# Tuning a helical minibinder against UPF0235 protein CHN51_01795

The target is UPF0235 protein CHN51_01795, from Sphingomonadales: MARKTSFPPRSEMLSFIESGELTVKVTPNASDNSISLPGENGPAGILQIRVTATPENGKANAAVLKLLSKALGLPRTSLEIVRGGNARTKVISVPD

The starting design is an 81-residue minibinder: SKAQNAYYAAAVKKFLERLKKKAKKQGNKSYEKNYAYIMKLIDKDLKKAAKMAKKMMKIDPKNADALLAFLDDIEFVLENQ

Backbone model:
């Protein structure tokens, strides 16, 4: 619970990657930038991401990729939204 | 580390190749040349590559967010040399 380190353990986040893809549910206009695991009754296999960025075309997407880059320790340029660019549920290509 | 920096360098080159190809498809020879030049600088002068990418953000504002992603990775490599 450190100040603004609202990421699950890296190993748990990595367990959500299937075949080089990560599925996330995005809440834009949130009060913080954070990643959380789905709750016990939440959608299995889908990480929850909150970003402060507006849902305007491109802004929330950029914030999501930047947050994942930091959380996973991967190059920002190696991450790409491959499906759901205009949807709350997005699929992100993640390098091996 | 040197291995991690090489990994980041490869990622940013691949990323710029996509921007360069996009500019070529749009018939924008000036943008294509600028992206090709930045790609050459990645292996020679990272500080200059970053400087040129910042200038390119003003020239090609449609791709400013993409260039910010590139800059984030370049600054990481510069800080870890």
């Amino acid at each position: 619970m450190a100040r603004k380190t609202s990421f699950p353990p890296r190993s748990e986040m990595l367990s959500f990657i299937e075949s080089g893809e990560l599925t996330v549910k995005v809440t834009p206009n949130a009060s913080d930038n954070s990643i959380s695991l789905p709750g016990e009754n939440g959608p299995a296999g889908i990480l929850q991401i909150r970003v402060t960025a507006t849902p305007e075309n491109g802004k929330a997407n950029a914030a999501v990729l930047k947050l994942l880059s930091k959380a996973l320790g991967l190059p920002r340029t190696s991450l790409e939204i491959v499906r759901g660019g205009n949807a709350r549920t997005k699929v992100i290509s993640v390098p091996d | 580390s040197k291995a991690q920096n090489a990994y980041y360098a490869a990622a940013v080159k691949k990323f710029l190749e996509r921007l360069k190809k996009k500019a070529k498809k749009q018939g924008n020879k000036s943008y294509e040349k600028n992206y090709a030049y930045i790609m050459k600088l990645i292996d020679k002068d990272l500080k200059k590559a970053a400087k040129m990418a910042k200038k390119m953000m003003k020239i090609d504002p449609k791709n400013a967010d993409a260039l910010l992603a590139f800059l984030d990775d370049i600054e990481f490599v510069l800080e870890n040399q």

The site is a short stretch of the target where a loop, G73, L74 and P75, runs into a helical segment containing R76 and T77. Two binder helices meet it. On helix 1, Y7, Y8 and A11 gather around target P75, with Y8 also reaching target L74, while F15 rests against target T77. On helix 4, A69 lies against target R76. Binder D73, a turn further along, touches target P75, R76 and T77, and hydrogen-bonds to the backbone of the latter two and to the T77 side chain.

All structures and outcomes here are computed predictions, with no laboratory measurement behind them. Each mutant is built on and compared with the best design so far, called the reference. Mutations always refer to binder positions.

## The helix faces around target P75 and T77

It seems that Y8→M/A69→W, placed in the starting design, is very unfavorable to predicted binding. The binder no longer has a reliable placement, so there are no new contacts to inspect. Methionine removes the aromatic ring that covers target L74 and P75, while tryptophan adds bulk where only a methyl group meets target R76. Either lost packing or crowding could be responsible.

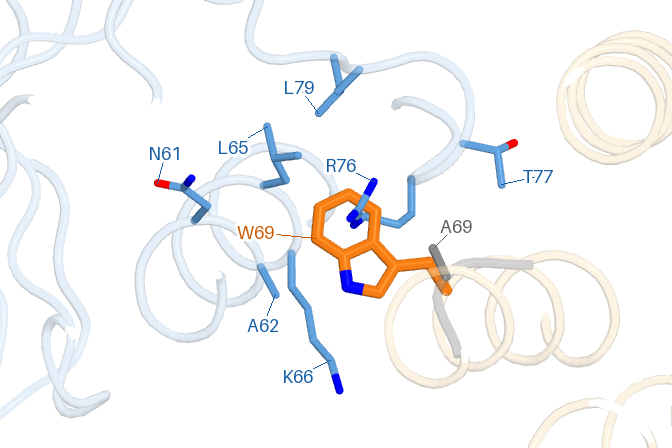
A69→W is overlaid on the reference pose near target L65, K66, R76 and T77, with the old side chain gray, the new one orange and target residues blue. Here and below, any dashes link polar atoms that lie close in one sampled model; some don't hold up in repeat predictions, and the text doesn't count them.

Versus the reference, F70→W/D73→E is predicted to bind far worse. Binder F70 only grazes target T77, whereas binder D73 supplies the hydrogen bonds to target R76 and T77. With both side chains enlarged, the modelled complex becomes uncertain. Disturbed hydrogen bonding is a reasonable suspect, although this pair alone cannot establish it.

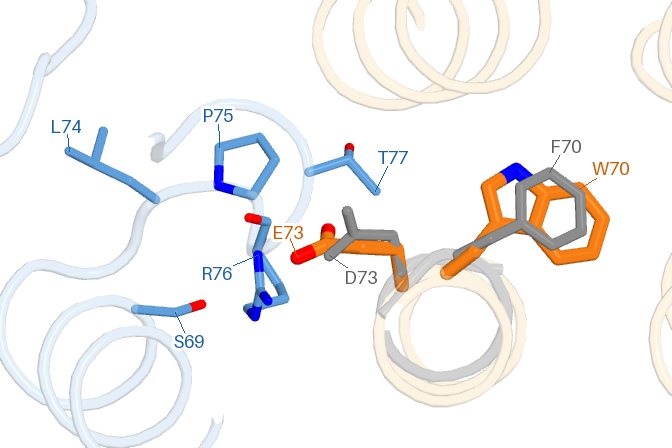
D73→E and F70→W are overlaid on the reference pose beside target P75, R76 and T77.

Once Y8→V/R18→N is introduced, the binder is expected to hold the target much more loosely. No dependable pose emerges. Valine is too short to reproduce the tyrosine's coverage of target L74 and P75, and binder R18 has only a marginal contact with target T77 to lose. Valine and asparagine are also relatively poor helix formers, so helix 1 itself may suffer.

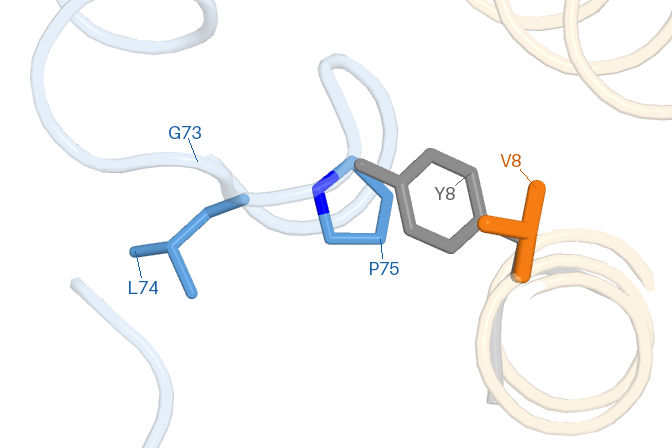
Y8→V is shown with target G73, L74 and P75.

Binding is next evaluated for Y7→V, which neither helps nor hurts appreciably in the prediction. Valine sits against target P75, as the tyrosine does. This suggests that a modest nonpolar surface is enough at binder position 7, with little need for the ring or its hydroxyl. The starting design remains the reference.

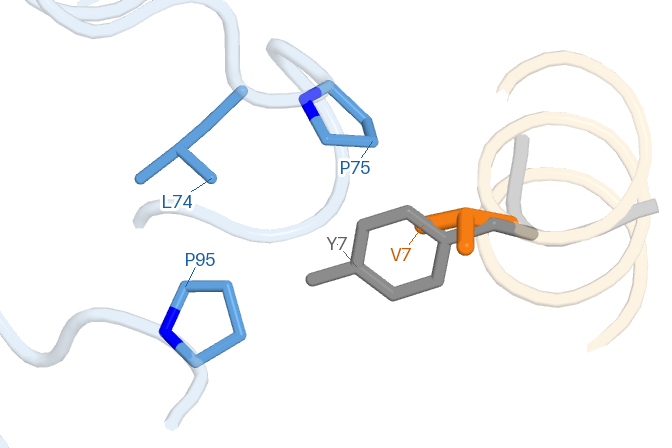
Y7→V is shown with target L74, P75 and P95.

Placed in the reference, Y7→E/F70→R appears strongly unfavorable to computed binding. The mutant cannot be positioned with confidence. Glutamate puts a charge where an aromatic ring meets target P75, and arginine replaces a hydrophobic residue that hardly reaches target T77. Charges are costly to shield from water, so either substitution could be a poor match for its surroundings.

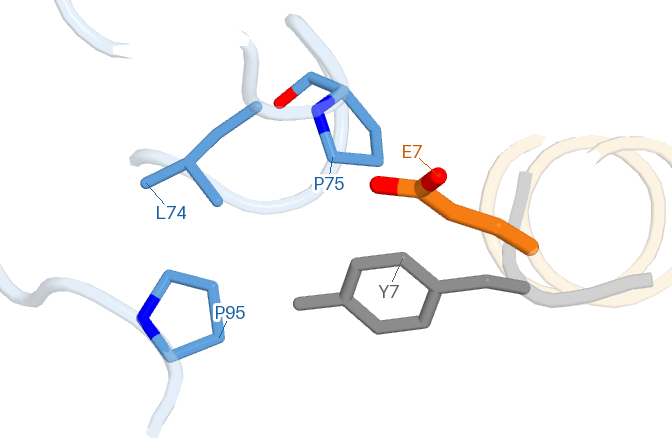
Y7→E is laid onto the reference pose near target L74, P75 and P95.

## Binder position 73 and the target backbone

Compared with the reference, D73→W binds far worse in the prediction. The aspartate's hydrogen bonds to target R76 and T77 give way to a complex with no settled arrangement. A carboxylate can accept hydrogen bonds from backbone NH groups and a threonine hydroxyl at once. The bulky indole cannot do that job, which probably explains the loss.

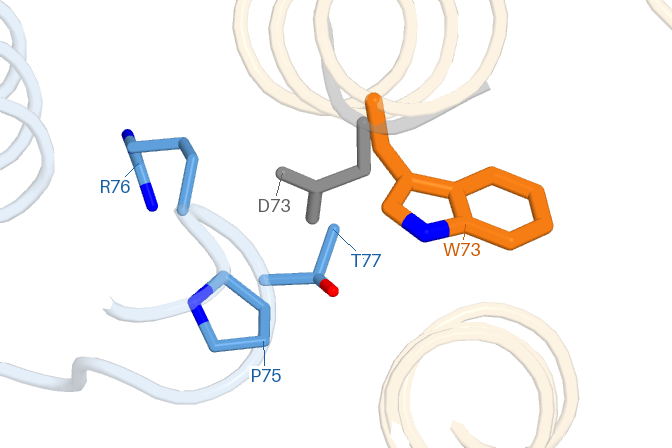
D73→W is laid onto the reference pose beside target P75, R76 and T77.

With D73→E alone in place, the binder is predicted to bind much more loosely. Glutamate keeps the charge and adds just one methylene, yet the pose becomes unreliable. The likely lesson is that the carboxylate must sit at a particular distance and angle from target R76 and T77. This mutation is also sufficient to account for the earlier F70→W/D73→E result, leaving the effect of that tryptophan unknown.

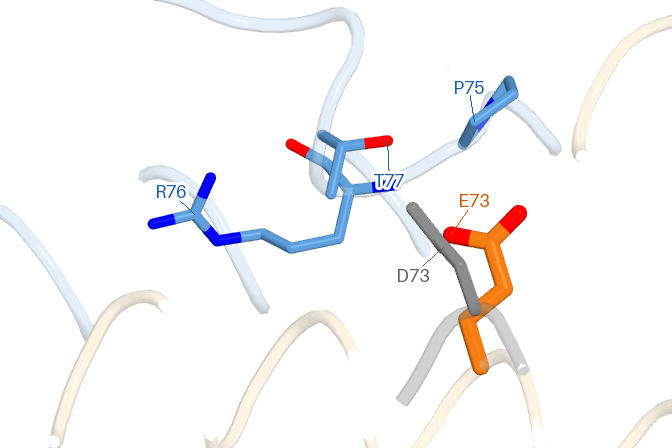
D73→E is superimposed on the reference pose with target P75, R76 and T77.

The next evaluation is of D73→Y, which badly hurts modelled binding. Again, no trustworthy interface replaces the original one. Tyrosine can form hydrogen bonds, but its neutral hydroxyl sits at the far end of a rigid ring, presumably well beyond the spot where aspartate meets the target backbone.

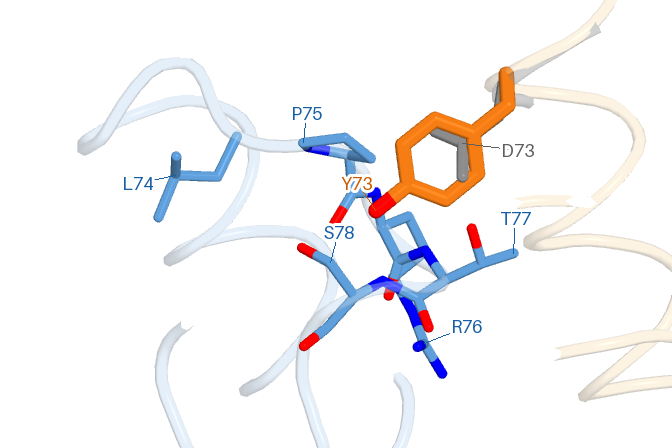
D73→Y is overlaid on the reference pose alongside target L74 through S78.

It seems that D72→Y/D73→R is highly unfavorable to predicted binding. Binder D72 only brushes target K66 in the reference, and the mutant's placement is too uncertain to show what tyrosine does there. Arginine at binder position 73 replaces a short hydrogen-bond acceptor with a long, positive donor near target R76. That looks like a mismatch, though the two mutations are not separated.

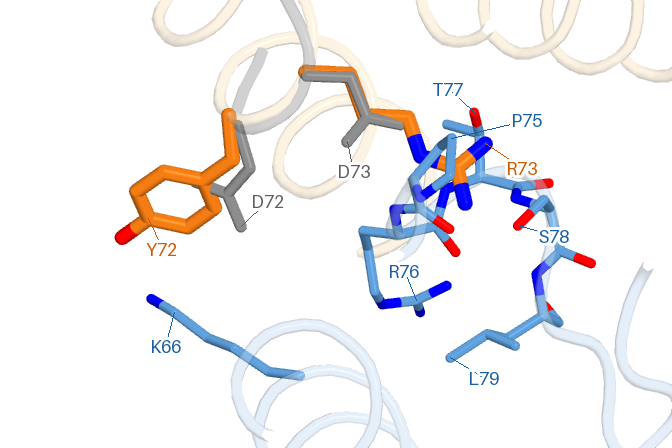
D73→R and D72→Y are overlaid on the reference pose near target K66, P75, R76 and T77.

Versus the reference, Y8→W/D73→T is computed to bind far worse. Neither new side chain can be assigned reliable contacts. Threonine is small and polar but lacks the carboxylate that engages target R76 and T77, and tryptophan changes the shape presented to target L74 and P75. Since losing the aspartate is so costly in other mutants, this says little about tryptophan at binder position 8. The reference is still the starting design.

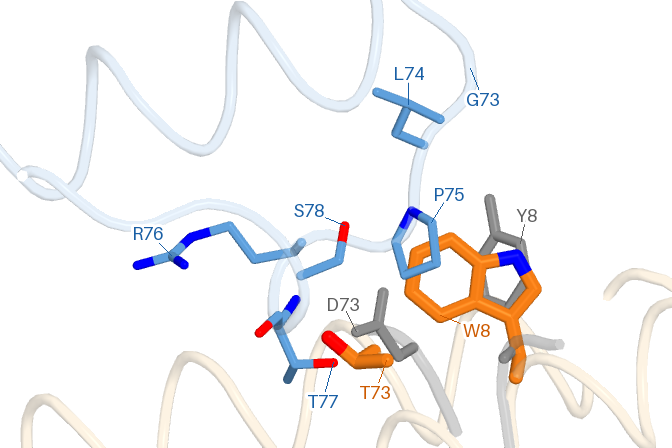
D73→T and Y8→W are laid onto the reference pose along target G73 through S78.

## The middle of helix 1 and the flank of helix 4

Once V12→A is made, the binder is predicted to bind the target much more tightly. Both valine and alanine make only glancing contact with target T77, but the neighboring binder residue, A11, gains a hydrogen bond from its backbone to that threonine. Alanine is smaller and favors helices more than valine does, so it may let helix 1 settle into a better position. This mutant becomes the reference.

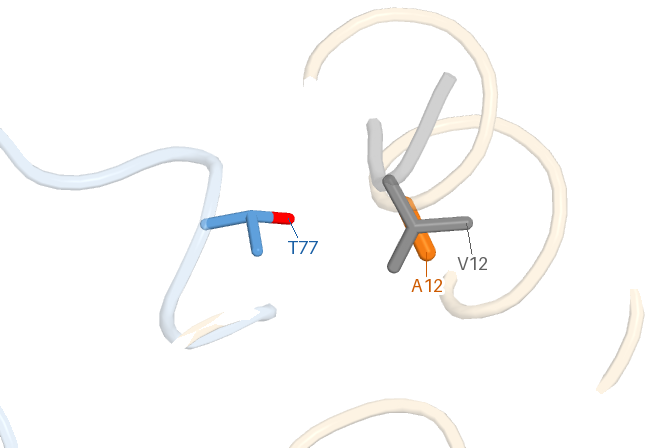
V12→A is shown with target T77.

Binding is then evaluated for D65→F, which hurts considerably in the prediction. The aspartate has no consistent target contact, and the phenylalanine only skims target N57. The new ring therefore finds little to pack against, but these contacts do not explain the size of the loss.

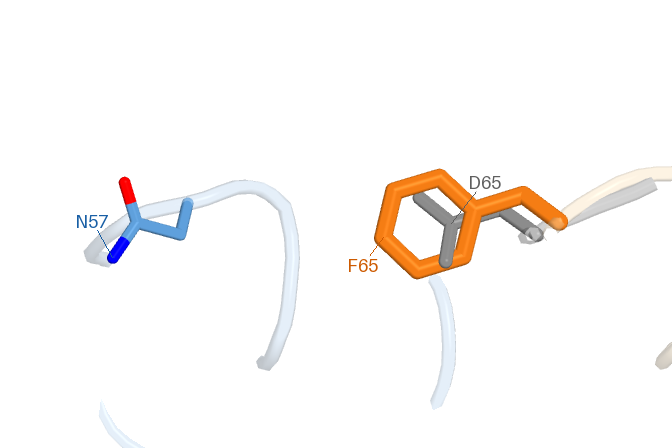
D65→F is shown with target N57.

In the reference, A11→K appears unfavorable to predicted binding. Lysine still lies against target P75, but the hydrogen bond from its backbone to target T77 is gone. A longer side chain may nudge the helix out of the close approach that this bond requires. Alanine stays at binder position 11.

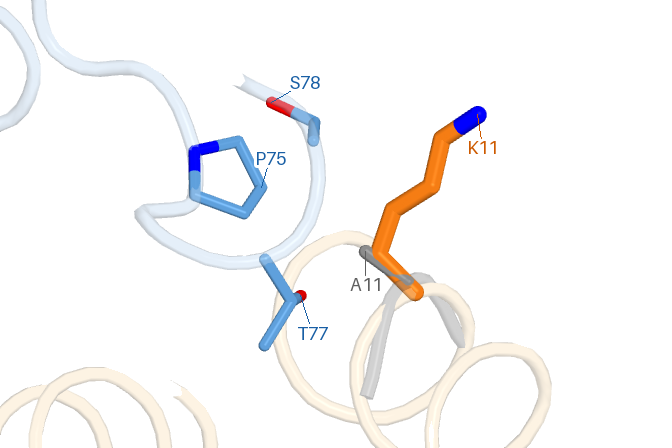
A11→K is shown with target P75, T77 and S78.

Against the reference, Y7→F/F70→K is expected to bind far worse. The binder shifts on the target: F7 has no lasting contact, Y8 leaves target L74 and P75, and A11 also leaves target P75. Binder K70, like the phenylalanine it replaces, scarcely reaches target T77.

New contacts do form. Binder D65 makes a salt bridge with target R76, binder D72 meets target K66, and binder F76 meets target G73, but these apparently do not make up for the lost helix 1 packing. The lysine is the more drastic chemical change, although neither mutation is isolated here.

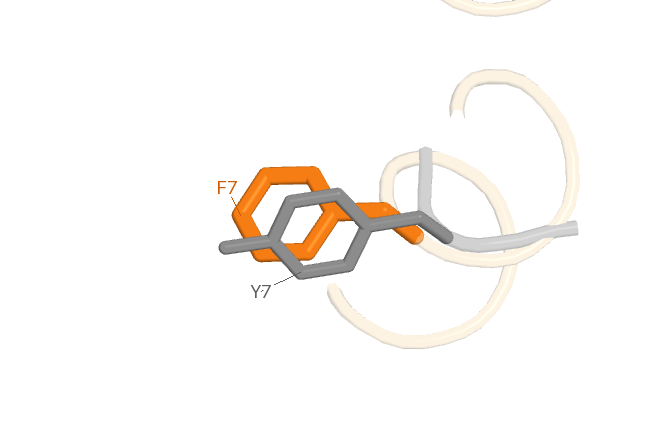
Y7→F is shown with the reference binder laid onto the mutant's pose, with no target residue near enough to be drawn.

With F70→H in place, the modelled binder holds the target much more loosely. It has no convincing pose, which the faint original contact with target T77 cannot readily explain. Histidine keeps a ring but is considerably more polar than phenylalanine. One inference is that position 70 supports the binder's own hydrophobic packing, which would also fit the paired mutants carrying arginine or lysine there.

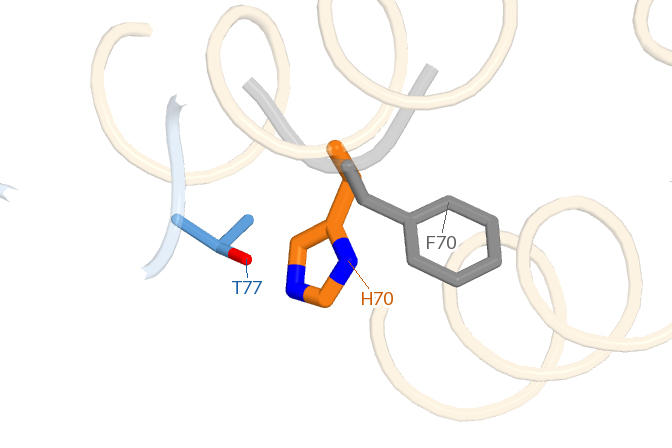
F70→H is shown with target T77.

Binding is evaluated for L68→E/F70→V, which helps according to the prediction. The contacts at these positions offer no explanation: neither leucine nor glutamate at binder position 68 consistently touches the target, and valine at 70 remains at the fringe of target T77. Valine may preserve the nonpolar character with less bulk, or glutamate may suit the lysine-rich binder better than leucine does. The credit belongs to the pair, and both mutations join V12→A in the reference.

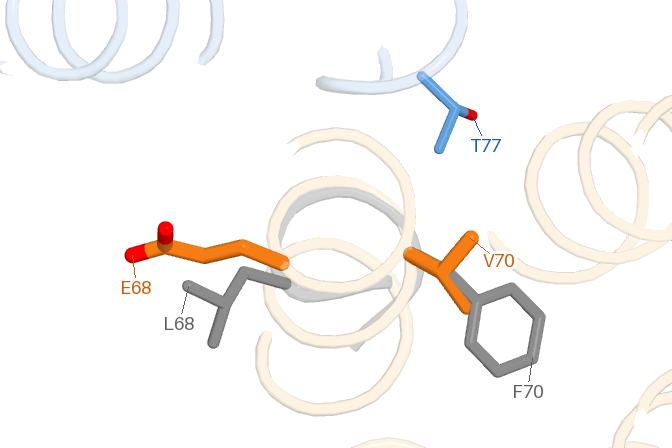
F70→V and L68→E are shown with target T77.

It seems that D65→F, placed in this updated reference, is inconsequential for predicted binding. Where the aspartate has no regular partner, the ring now lies against target N61, A62 and L65. The extra contact brings no clear gain, so the mutation is not kept. The same substitution is very costly before L68→E/F70→V, which shows how much an outcome can depend on the surrounding sequence.

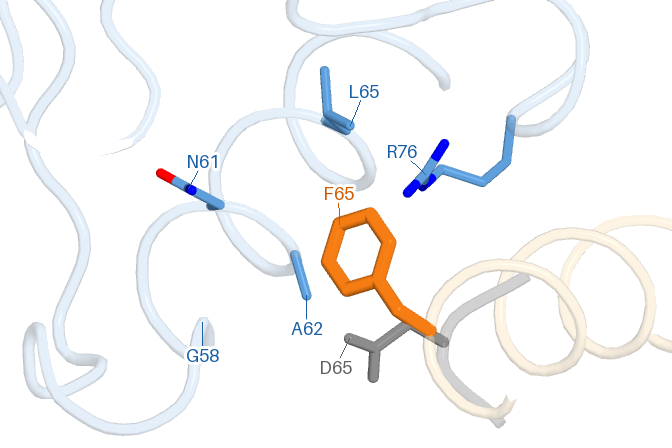
D65→F is shown with target G58, N61, A62, L65 and R76.

## Contacts along target G73 to T77

Versus the reference, Y8→G/D73→M is predicted to bind far worse. In this reference, binder Y8 covers target G73, L74 and P75 and hydrogen-bonds to the L74 backbone, while binder D73 retains its bonds to target R76 and T77. Glycine removes one side chain, and methionine cannot reproduce the polar interactions of the other. No reliable complex remains, and either loss could contribute. The reference is unchanged.

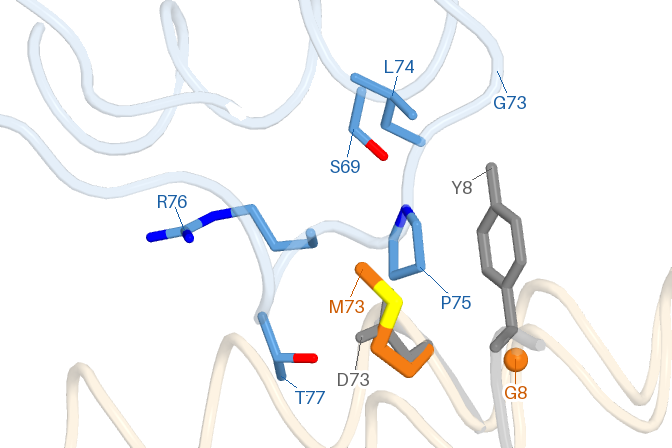
D73→M and Y8→G are overlaid on the reference pose near target S69 and G73 through T77.

## The whole interface

The best design overall carries V12→A/L68→E/F70→V: SKAQNAYYAAAAKKFLERLKKKAKKQGNKSYEKNYAYIMKLIDKDLKKAAKMAKKMMKIDPKNADALEAVLDDIEFVLENQ

Its predicted binding is far better than that of the start, and its interface is modelled with confidence. Alongside the original contacts, binder Q4 and Y8 hydrogen-bond to the backbone of target G73 and L74, respectively, and the backbone of binder A11 bonds to target T77. Binder D72 forms a salt bridge with target K66 and rests against target R76. All of these contacts come from unmutated residues, so the mutations probably act by adjusting how the helices sit.

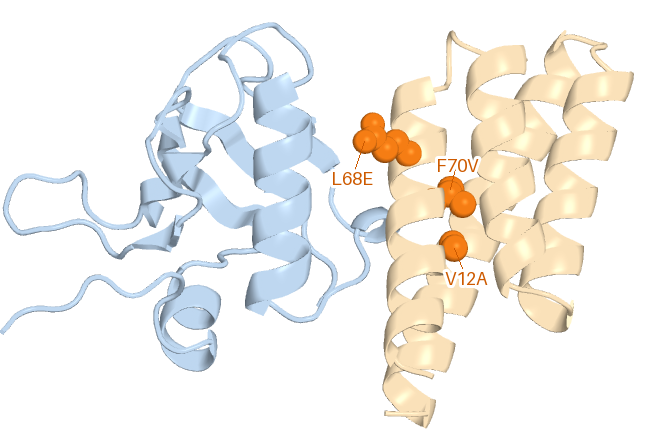
The final complex is shown with the target pale blue, the binder pale orange and the side chains that differ from the start as orange spheres.

For this target, the predictions favor an aspartate at binder position 73, facing target R76 and T77, and even glutamate is a poor substitute. They also favor nonpolar packing around target P75. Tyrosine is the safest choice at binder position 8, although it is only replaced in double mutants, while position 7 accepts either tyrosine or valine. Alanine is preferred at binder positions 11 and 12, and binder Q4, F15, A69 and D72 complete the modelled interface.

Behind those contacts, the predictions favor a nonpolar residue at binder position 70, with the best result coming from valine there together with glutamate at 68. They argue against polar or charged residues at 70, extra bulk at 11 or 12, and assuming that a large hydrophobic side chain at the rim will help simply because it touches more of the target.